# Substitutions in a minibinder against a Streptomyces peptidase inhibitor family I36 protein

Target sequence: MGSNEGCPTEKFGNDWYCFYQYDSYGGRRLQWNAAHTSKIYFSKYDFVNKTSSWVNGGGKTIYVYGRTRTGDDSSCTKHLWTESKHFKDDDNGYDNQADCFKTS

Starting binder sequence: HINPFYQIQAEFENPNAKSPAQKELSKSYADFMLALAKHGVPIVIDQKADSLAGVIKAYRKPVAKIKDPEAKKAGEAFLKSLDAYRKALQ

Folding the sequences together gives this model.
């Protein structure tokens, strides 16, 4: 099994970011490419609070944000985690909290 | 745990494709992914399927939603190649 669980590899472009609904890279996969230095909101893709595992297959750092206040997923102001290039996480303490992300 | 969807996806990425249908599938998948990357187009894929027919279904809706003409055309070519590969296995 490679470092990207279904996430496209760098032979298909350099900056693949995949967010998965369930742990162990299961459920729906939101796959994304290109650098995005402004926040991209998961609400556009019906993916608010739905990330439980992820793959950074790209060459950029990913910064993921969520809510500061319970019930307010539109603000996307609280930094939850940062994922270095070529790292992945099959389950980590931020299940179902992510509202938006950006890249370096 | 190995997701059956990923086992089927490995057939799109097979560098040792044996048949013309699989070779065309691998080319069309690469073209589709490169077009998504070129235009920064995200897709959401439901990974429940455990058959080629189910995988085709899982990609149909995301491709239909693509607005960028080049990425959409590449996605449609991928779907056509995927269906041809499925038929070649029957």

All structures and changes in binding described here were computed, and none was measured.

## Trial 1: glutamate 13 to alanine, isoleucine 43 to methionine, valine 44 to alanine

These binder substitutions decreased predicted affinity relative to the starting design, which remained the template. In the binder's strand, Met43 preserved the backbone hydrogen bond and packing with target Gln31, but Ala44 only grazed target Arg28 and Leu30, against which valine had rested. In the first helix, Ala13 lost slight contact with target Lys11 and Phe12. Reduced packing may explain the decrease, although no substitution was isolated.

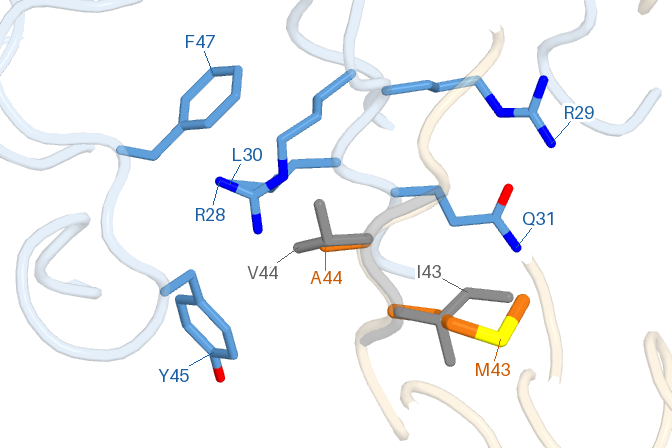
Valine 44 to alanine and isoleucine 43 to methionine (old side chains gray, new orange), with target residues including Arg28, Leu30 and Gln31 in blue. In every panel, a dashed line is a polar contact in that particular model; some don't hold up in repeat predictions, and the text doesn't count them.

## Trial 2: methionine 33 to valine, proline 42 to aspartate, isoleucine 45 to glutamate

The variant scored far below the template and could not be placed reliably on the target. Met33, in the binder's second helix, had lain against target Pro8, Phe12 and Trp16, loop residue Pro42 against target Trp32 and Tyr45, and Ile45 had paired through its backbone with target Arg29. A shorter side chain at 33 or a charge beside aromatic rings could each have been costly.

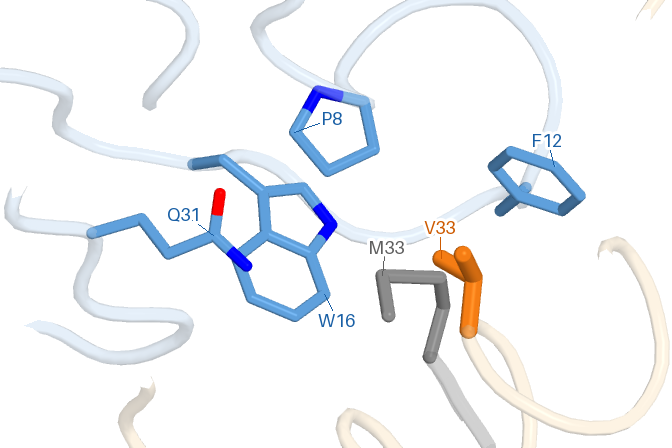
Methionine 33 to valine, with target Pro8, Phe12, Trp16 and Gln31.

## Trial 3: methionine 33 to phenylalanine, leucine 34 to tyrosine, leucine 36 to isoleucine

A weaker binder was expected, and its pose was uncertain. All three original residues had packed from the second helix onto the target patch containing Phe12 and Trp16. The replacements were also largely hydrophobic, suggesting that shape mattered here as well.

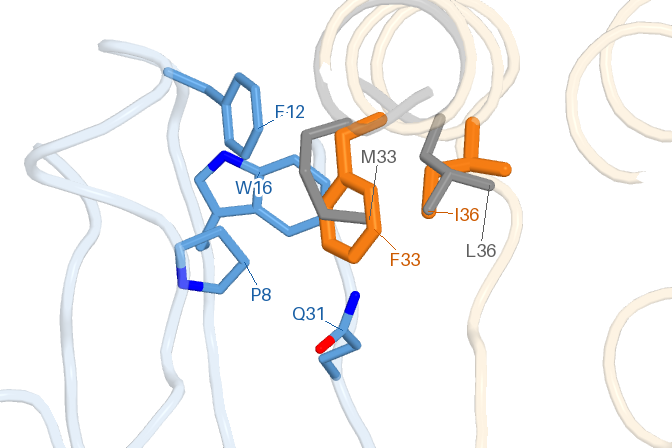
Methionine 33 to phenylalanine and leucine 36 to isoleucine, with target Pro8, Phe12, Trp16 and Gln31.

## Trial 4: tyrosine 59 to lysine

Predicted affinity fell sharply, with no dependable model of the complex. Tyr59, in the binder's third helix, had only brushed target Arg29, too little to explain the result. Lysine may have placed an unfavorable positive charge near that arginine.

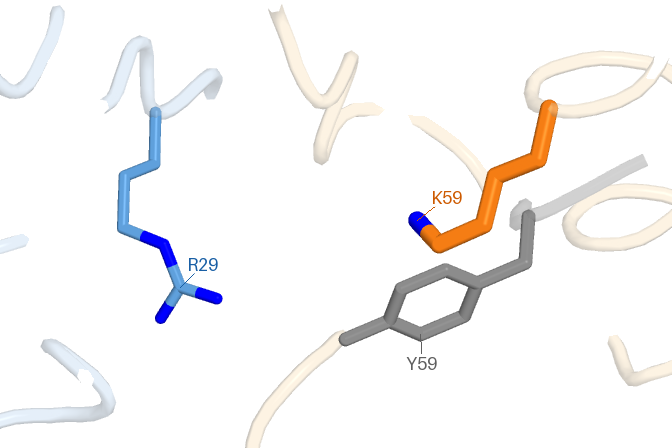
Tyrosine 59 to lysine, with target Arg29.

## Trial 5: tyrosine 6 to phenylalanine, alanine 37 to asparagine, glutamine 47 to aspartate

This combination scored about level with the template and was not retained. Lacking a hydroxyl, binder Phe6 lost the hydrogen bonds to the backbone of target Glu5 and Tyr25. Asn37 gained one to the backbone of target Asn14. In the loop after the binder's strand, Asp47 gave up contacts with target Tyr20 and Tyr25 but formed a salt bridge with Arg29. Gains and losses may have cancelled.

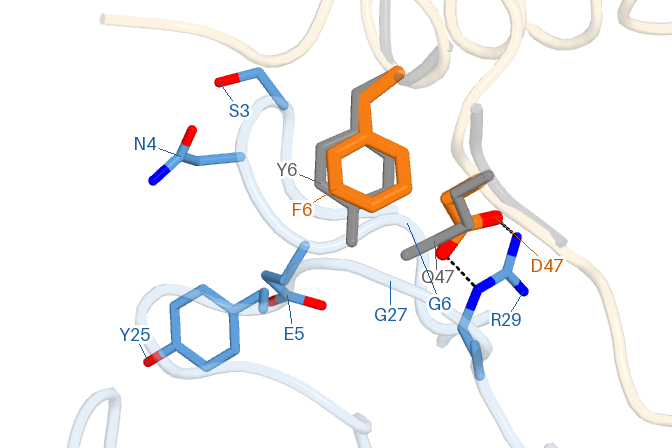
Tyrosine 6 to phenylalanine and glutamine 47 to aspartate, with target residues including Glu5, Tyr25 and Arg29.

## Trial 6: leucine 34 to tyrosine

Predicted affinity was essentially unchanged, and leucine was kept. Binder Leu34 had packed against target Phe12, whereas tyrosine made only glancing contact. That packing appeared dispensable, and Tyr34 alone was unlikely to account for the decrease in trial 3.

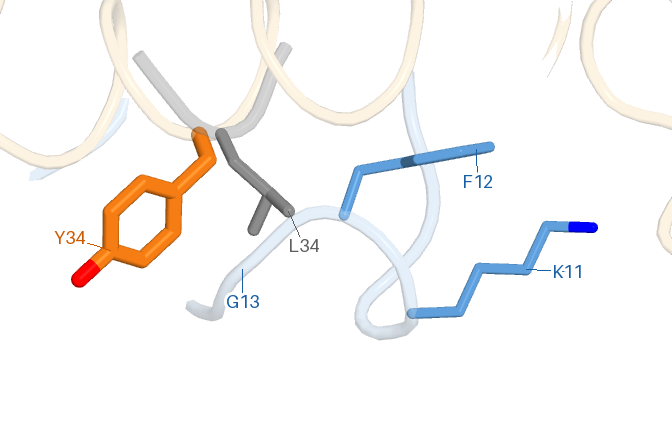
Leucine 34 to tyrosine, with target Lys11, Phe12 and Gly13.

## Trial 7: leucine 34 to phenylalanine, proline 42 to arginine, aspartate 46 to tyrosine

The variant was expected to be a much weaker binder, and no convincing pose emerged. Besides altering the contact with target Phe12, it replaced the compact proline beside target Trp32 and Tyr45 with a long, charged side chain and removed the acidic residue lying against target Arg28. The tolerance seen at binder position 34 cast suspicion on the other two substitutions.

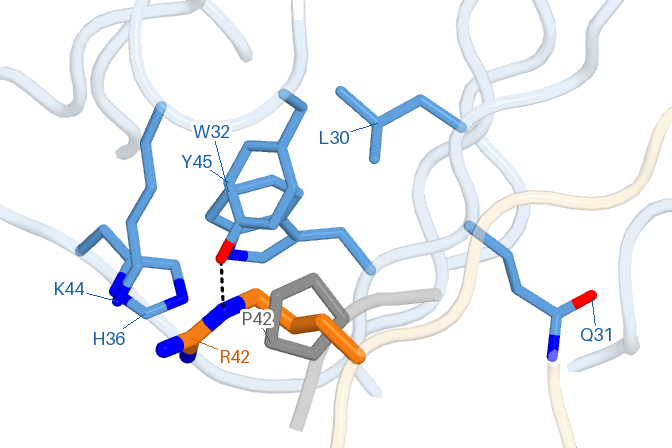
Proline 42 to arginine, with target residues including Leu30, Trp32 and Tyr45.

## Trial 8: isoleucine 2 to glutamate, leucine 34 to valine, tyrosine 59 to alanine

The design scored about the same as the template, which was kept. Binder position 2 had no persistent target contact before or after, Val34 only skimmed target Phe12, and Ala59 lost the marginal contact with target Arg29. Removing the ring at 59 was thus tolerated in this combination, suggesting that the loss in trial 4 arose from lysine itself.

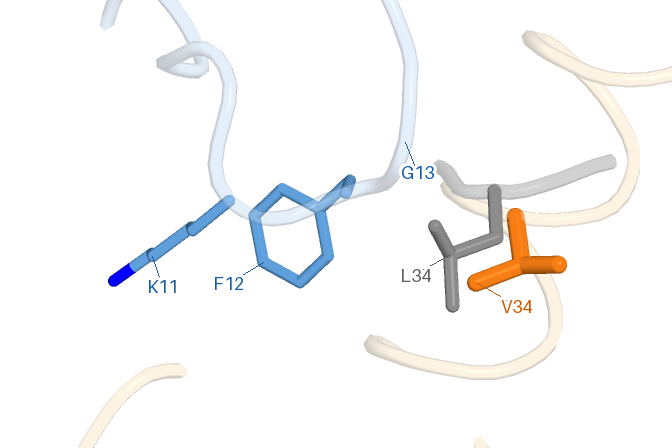
Leucine 34 to valine, with target Lys11, Phe12 and Gly13.

## Trial 9: leucine 36 to phenylalanine, glycine 40 to tyrosine, glutamine 47 to aspartate

Predicted affinity decreased greatly, and the binding arrangement was unresolved. In the template, Leu36 packed on target Trp16, loop residue Gly40 lightly touched target Asn33 and Ala34, and Gln47 hydrogen-bonded to target Tyr25, Gly27 and Arg29. The two added rings may have crowded the interface, but their effects could not be separated from that of Asp47.

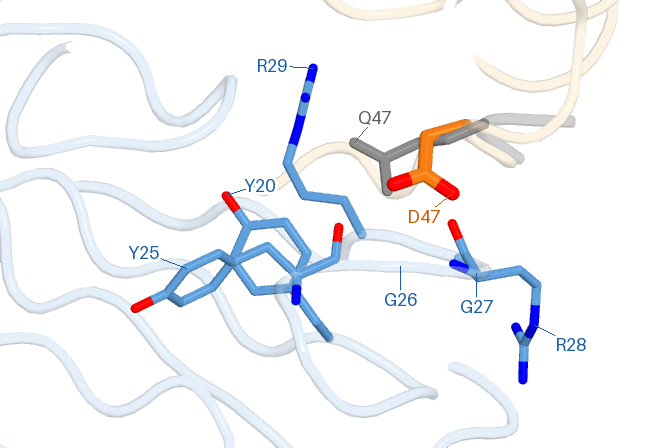
Glutamine 47 to aspartate, overlaid on the earlier design's pose, with target Tyr20 and Tyr25 through Arg29.

## Trial 10: leucine 36 to phenylalanine

This single substitution scored below the template. Like leucine, binder Phe36 packed against target Trp16, so the contacts did not explain the decrease. A broad, rigid ring may have fitted the available space less well.

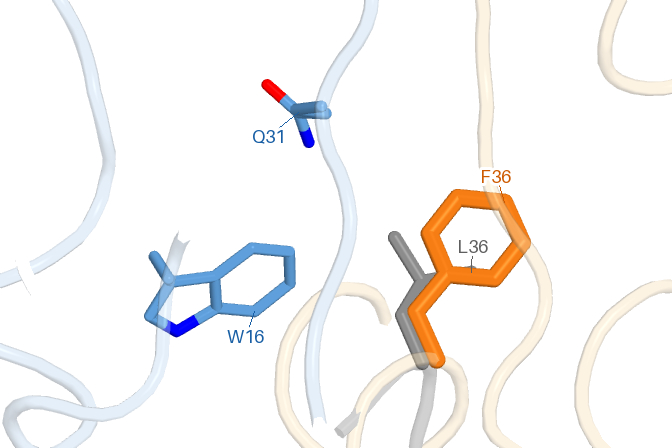
Leucine 36 to phenylalanine, with target Trp16 and Gln31.

## Trial 11: tyrosine 6 to histidine, isoleucine 45 to threonine, leucine 89 to glutamine

Predicted affinity increased greatly, and the variant became the template. Binder His6 preserved packing on target Glu5, Gly6 and Tyr25, while its hydrogen bonds went to the backbone of Asn4 and Glu5 instead of Glu5 and Tyr25. Thr45 maintained the backbone pairing with target Arg29, and position 89, in the fourth helix, remained out of steady contact. A smaller polar ring may have suited the target's N-terminal loop, but the gain could be assigned only to the three together.

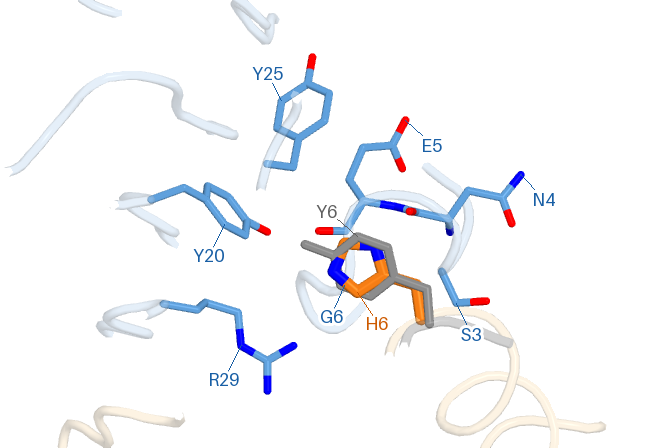
Tyrosine 6 to histidine, with target residues including Asn4, Glu5, Gly6 and Tyr25.

## Trial 12: leucine 36 to tyrosine

The variant scored far below the new template. Tyrosine still packed on target Trp16, but a backbone hydrogen bond from this position to target Asn33 disappeared, as did binder Val44's contact with target Arg28. Together with trial 10, this suggested that aromatic bulk at 36 disturbed the fit.

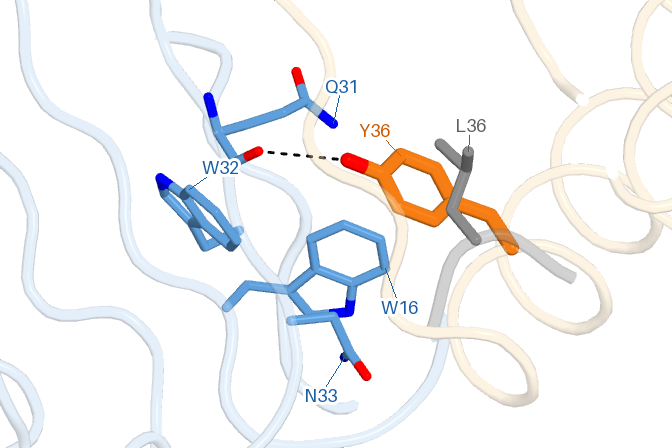
Leucine 36 to tyrosine, with target Trp16, Gln31, Trp32 and Asn33.

## Trial 13: glutamine 9 to aspartate

A much weaker binder was expected, with no trustworthy pose. From the binder's first helix, Gln9 had hydrogen-bonded to target Arg29 and the backbone of Gly6. Aspartate is shorter, cannot donate a side-chain hydrogen bond when charged and is less favorable in helices, any of which might have contributed.

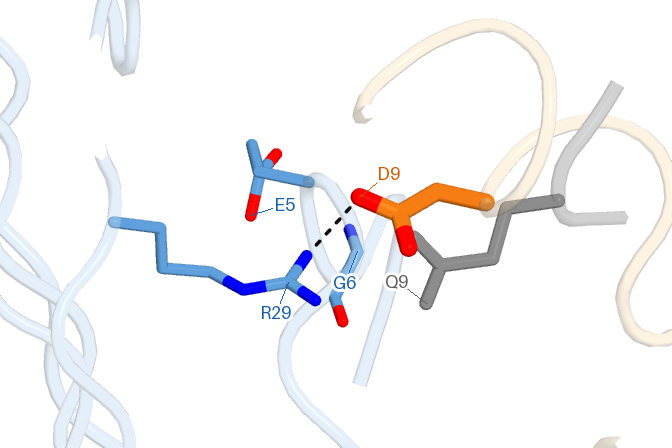
Glutamine 9 to aspartate, with target Glu5, Gly6 and Arg29.

## Trial 14: glutamine 9 to glutamate

Predicted affinity increased, and Glu9 was carried forward in the template. It gave up the contacts with target Gly6 but replaced the hydrogen bond to target Arg29 with a salt bridge. Elsewhere, binder Ala37 gained packing on target Trp16, while Leu36 lost its bond to target Asn33 and Gln47 its packing on target Tyr20. The contrast with aspartate suggested that a negative charge helped only with enough reach.

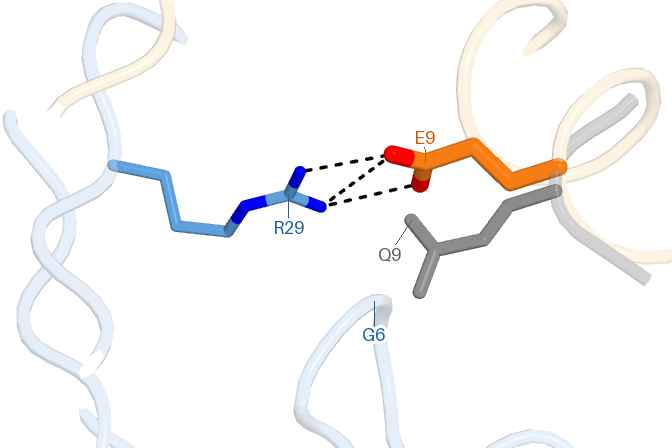
Glutamine 9 to glutamate, with target Gly6 and Arg29.

## Trial 15: proline 42 to tryptophan

The substitution caused a large decrease in predicted affinity. Tryptophan kept the contacts with target Trp32 and Tyr45 and added Leu30, although binder Asp46 lost its packing on target Arg28. The extra contact did not translate into a gain, perhaps because proline's small, rigid ring had positioned the adjoining binder strand.

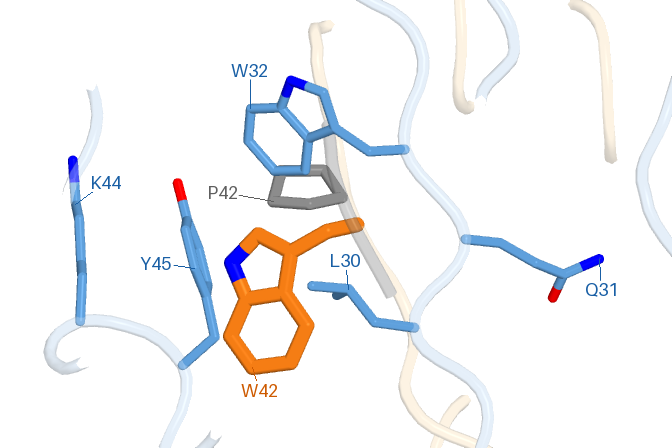
Proline 42 to tryptophan, with target residues including Leu30, Trp32 and Tyr45.

## Trial 16: isoleucine 8 to leucine, alanine 37 to asparagine, glutamine 47 to aspartate

This design scored far below the template. Binder position 8 made no lasting target contact in either form. Asn37 hydrogen-bonded to the backbone of target Asn14 and Asn33 but no longer packed on Trp16, and Asp47 lost the contacts with target Tyr25 and Arg29. Both had been tolerated in trial 5, where Asp47 formed a salt bridge. Their effect may have depended on context, since binder Glu9 had since become a partner for Arg29.

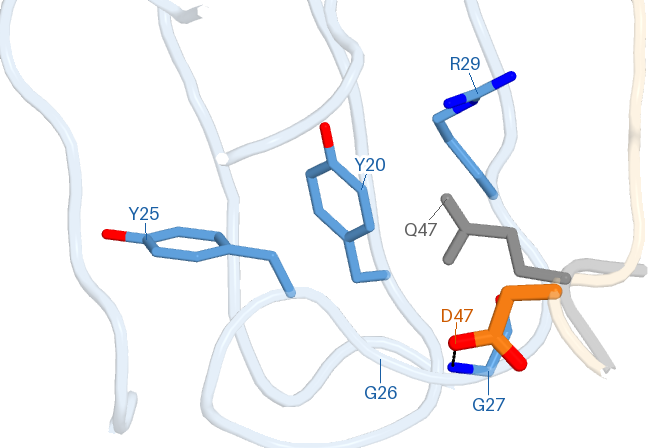
Glutamine 47 to aspartate, with target Tyr20, Tyr25, Gly26, Gly27 and Arg29.

## Trial 17: alanine 17 to proline

No appreciable change in affinity was predicted, and the template stood. Neither residue in this binder loop held contact with the target. Binder Val41 gained a backbone hydrogen bond to target Asn33 while Ala37 lost packing on target Trp16 and Asn33, apparently with little net effect.

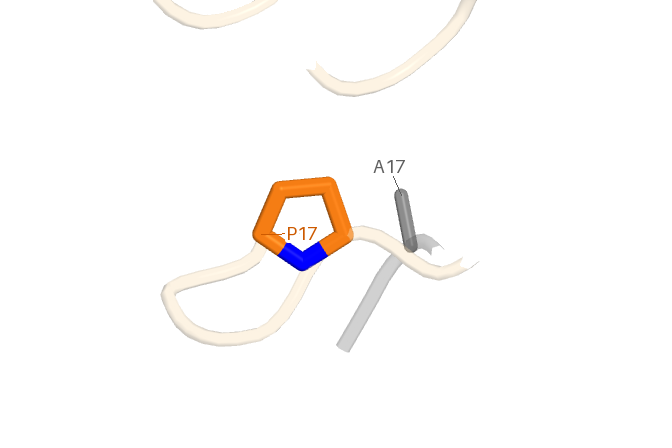
Alanine 17 to proline, with no target residue near enough to be drawn.

## Trial 18: glutamate 9 to tyrosine, glutamate 13 to aspartate, leucine 36 to phenylalanine

The variant was expected to be a far weaker binder, and its placement was doubtful. It removed the acid that paired with target Arg29, shortened the side chain then resting on target Phe12, and restored the ring disfavored in trial 10. Each could have contributed.

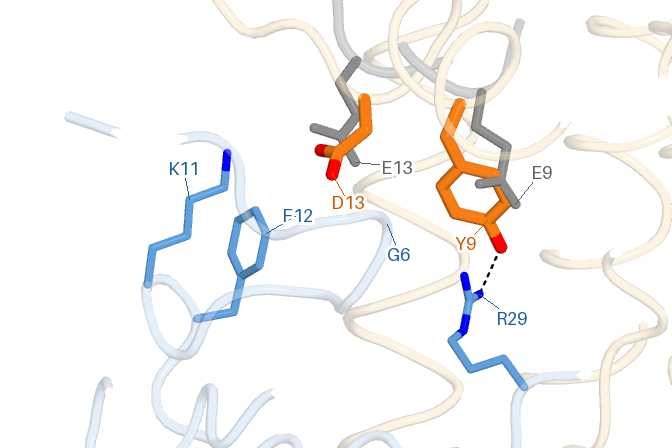
Glutamate 13 to aspartate and glutamate 9 to tyrosine, with target Gly6, Lys11, Phe12 and Arg29.

## Trial 19: glutamate 13 to leucine

Predicted affinity decreased, so glutamate was retained. Leucine kept the packing on target Phe12 and added Met1, while binder Ala37 lost contact with target Trp16 and Gln47 regained target Tyr20. These shifts offered no clear explanation, though the acid may have complemented nearby target Lys11.

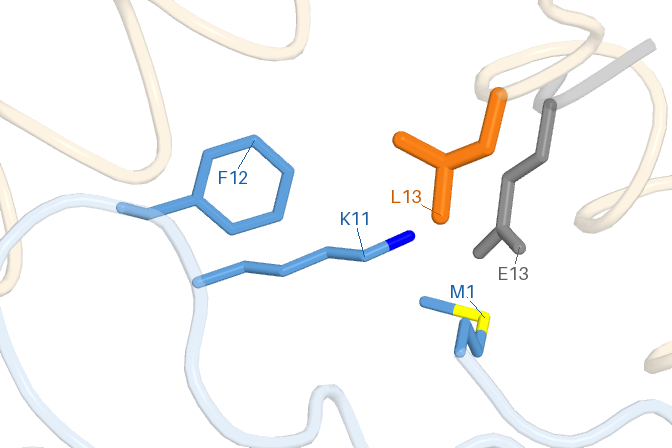
Glutamate 13 to leucine, with target Met1, Lys11 and Phe12.

## Final design and interface preferences

The best design came from trial 14 and carried four substitutions: tyrosine 6 to histidine, glutamine 9 to glutamate, isoleucine 45 to threonine and leucine 89 to glutamine. It was expected to be a much stronger binder than the starting design, and its interface was modelled with confidence.

Final binder sequence: HINPFHQIEAEFENPNAKSPAQKELSKSYADFMLALAKHGVPIVTDQKADSLAGVIKAYRKPVAKIKDPEAKKAGEAFLKSLDAYRKAQQ

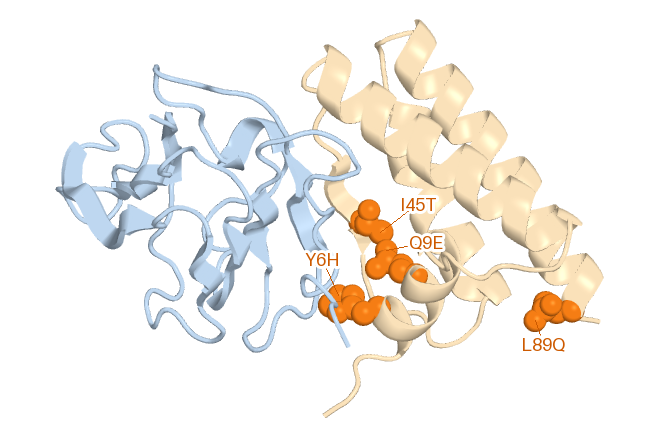
The final complex, with the target pale blue, the binder pale orange and side chains differing from the start as orange spheres.

The predictions favored a binder strand pairing with the target's, through backbone hydrogen bonds from Ile43 to target Gln31 and Thr45 to target Arg29. Alongside, compact Pro42 rested on target Trp32 and Tyr45, Val44 on target Leu30 and Phe47, and Asp46 on target Arg28. Target Arg29 was best served by acidic and polar partners: binder Glu9 for a salt bridge, and Gln47 and Tyr59 for hydrogen bonds. Binder His6, favored as part of a combination, met target Glu5 and Gly6.

On the target's Pro8, Phe12 and Trp16 patch, the preferred designs kept the binder's Tyr29, Ala30, Met33, Leu36 and Ala37, with Glu13 alongside, while position 34 was permissive. The predictions argued against aromatic residues at binder position 36, tryptophan at 42, lysine at 59, leucine at 13 and aspartate at 9. Overall, they favored side chains of matching length, shape and charge over added bulk.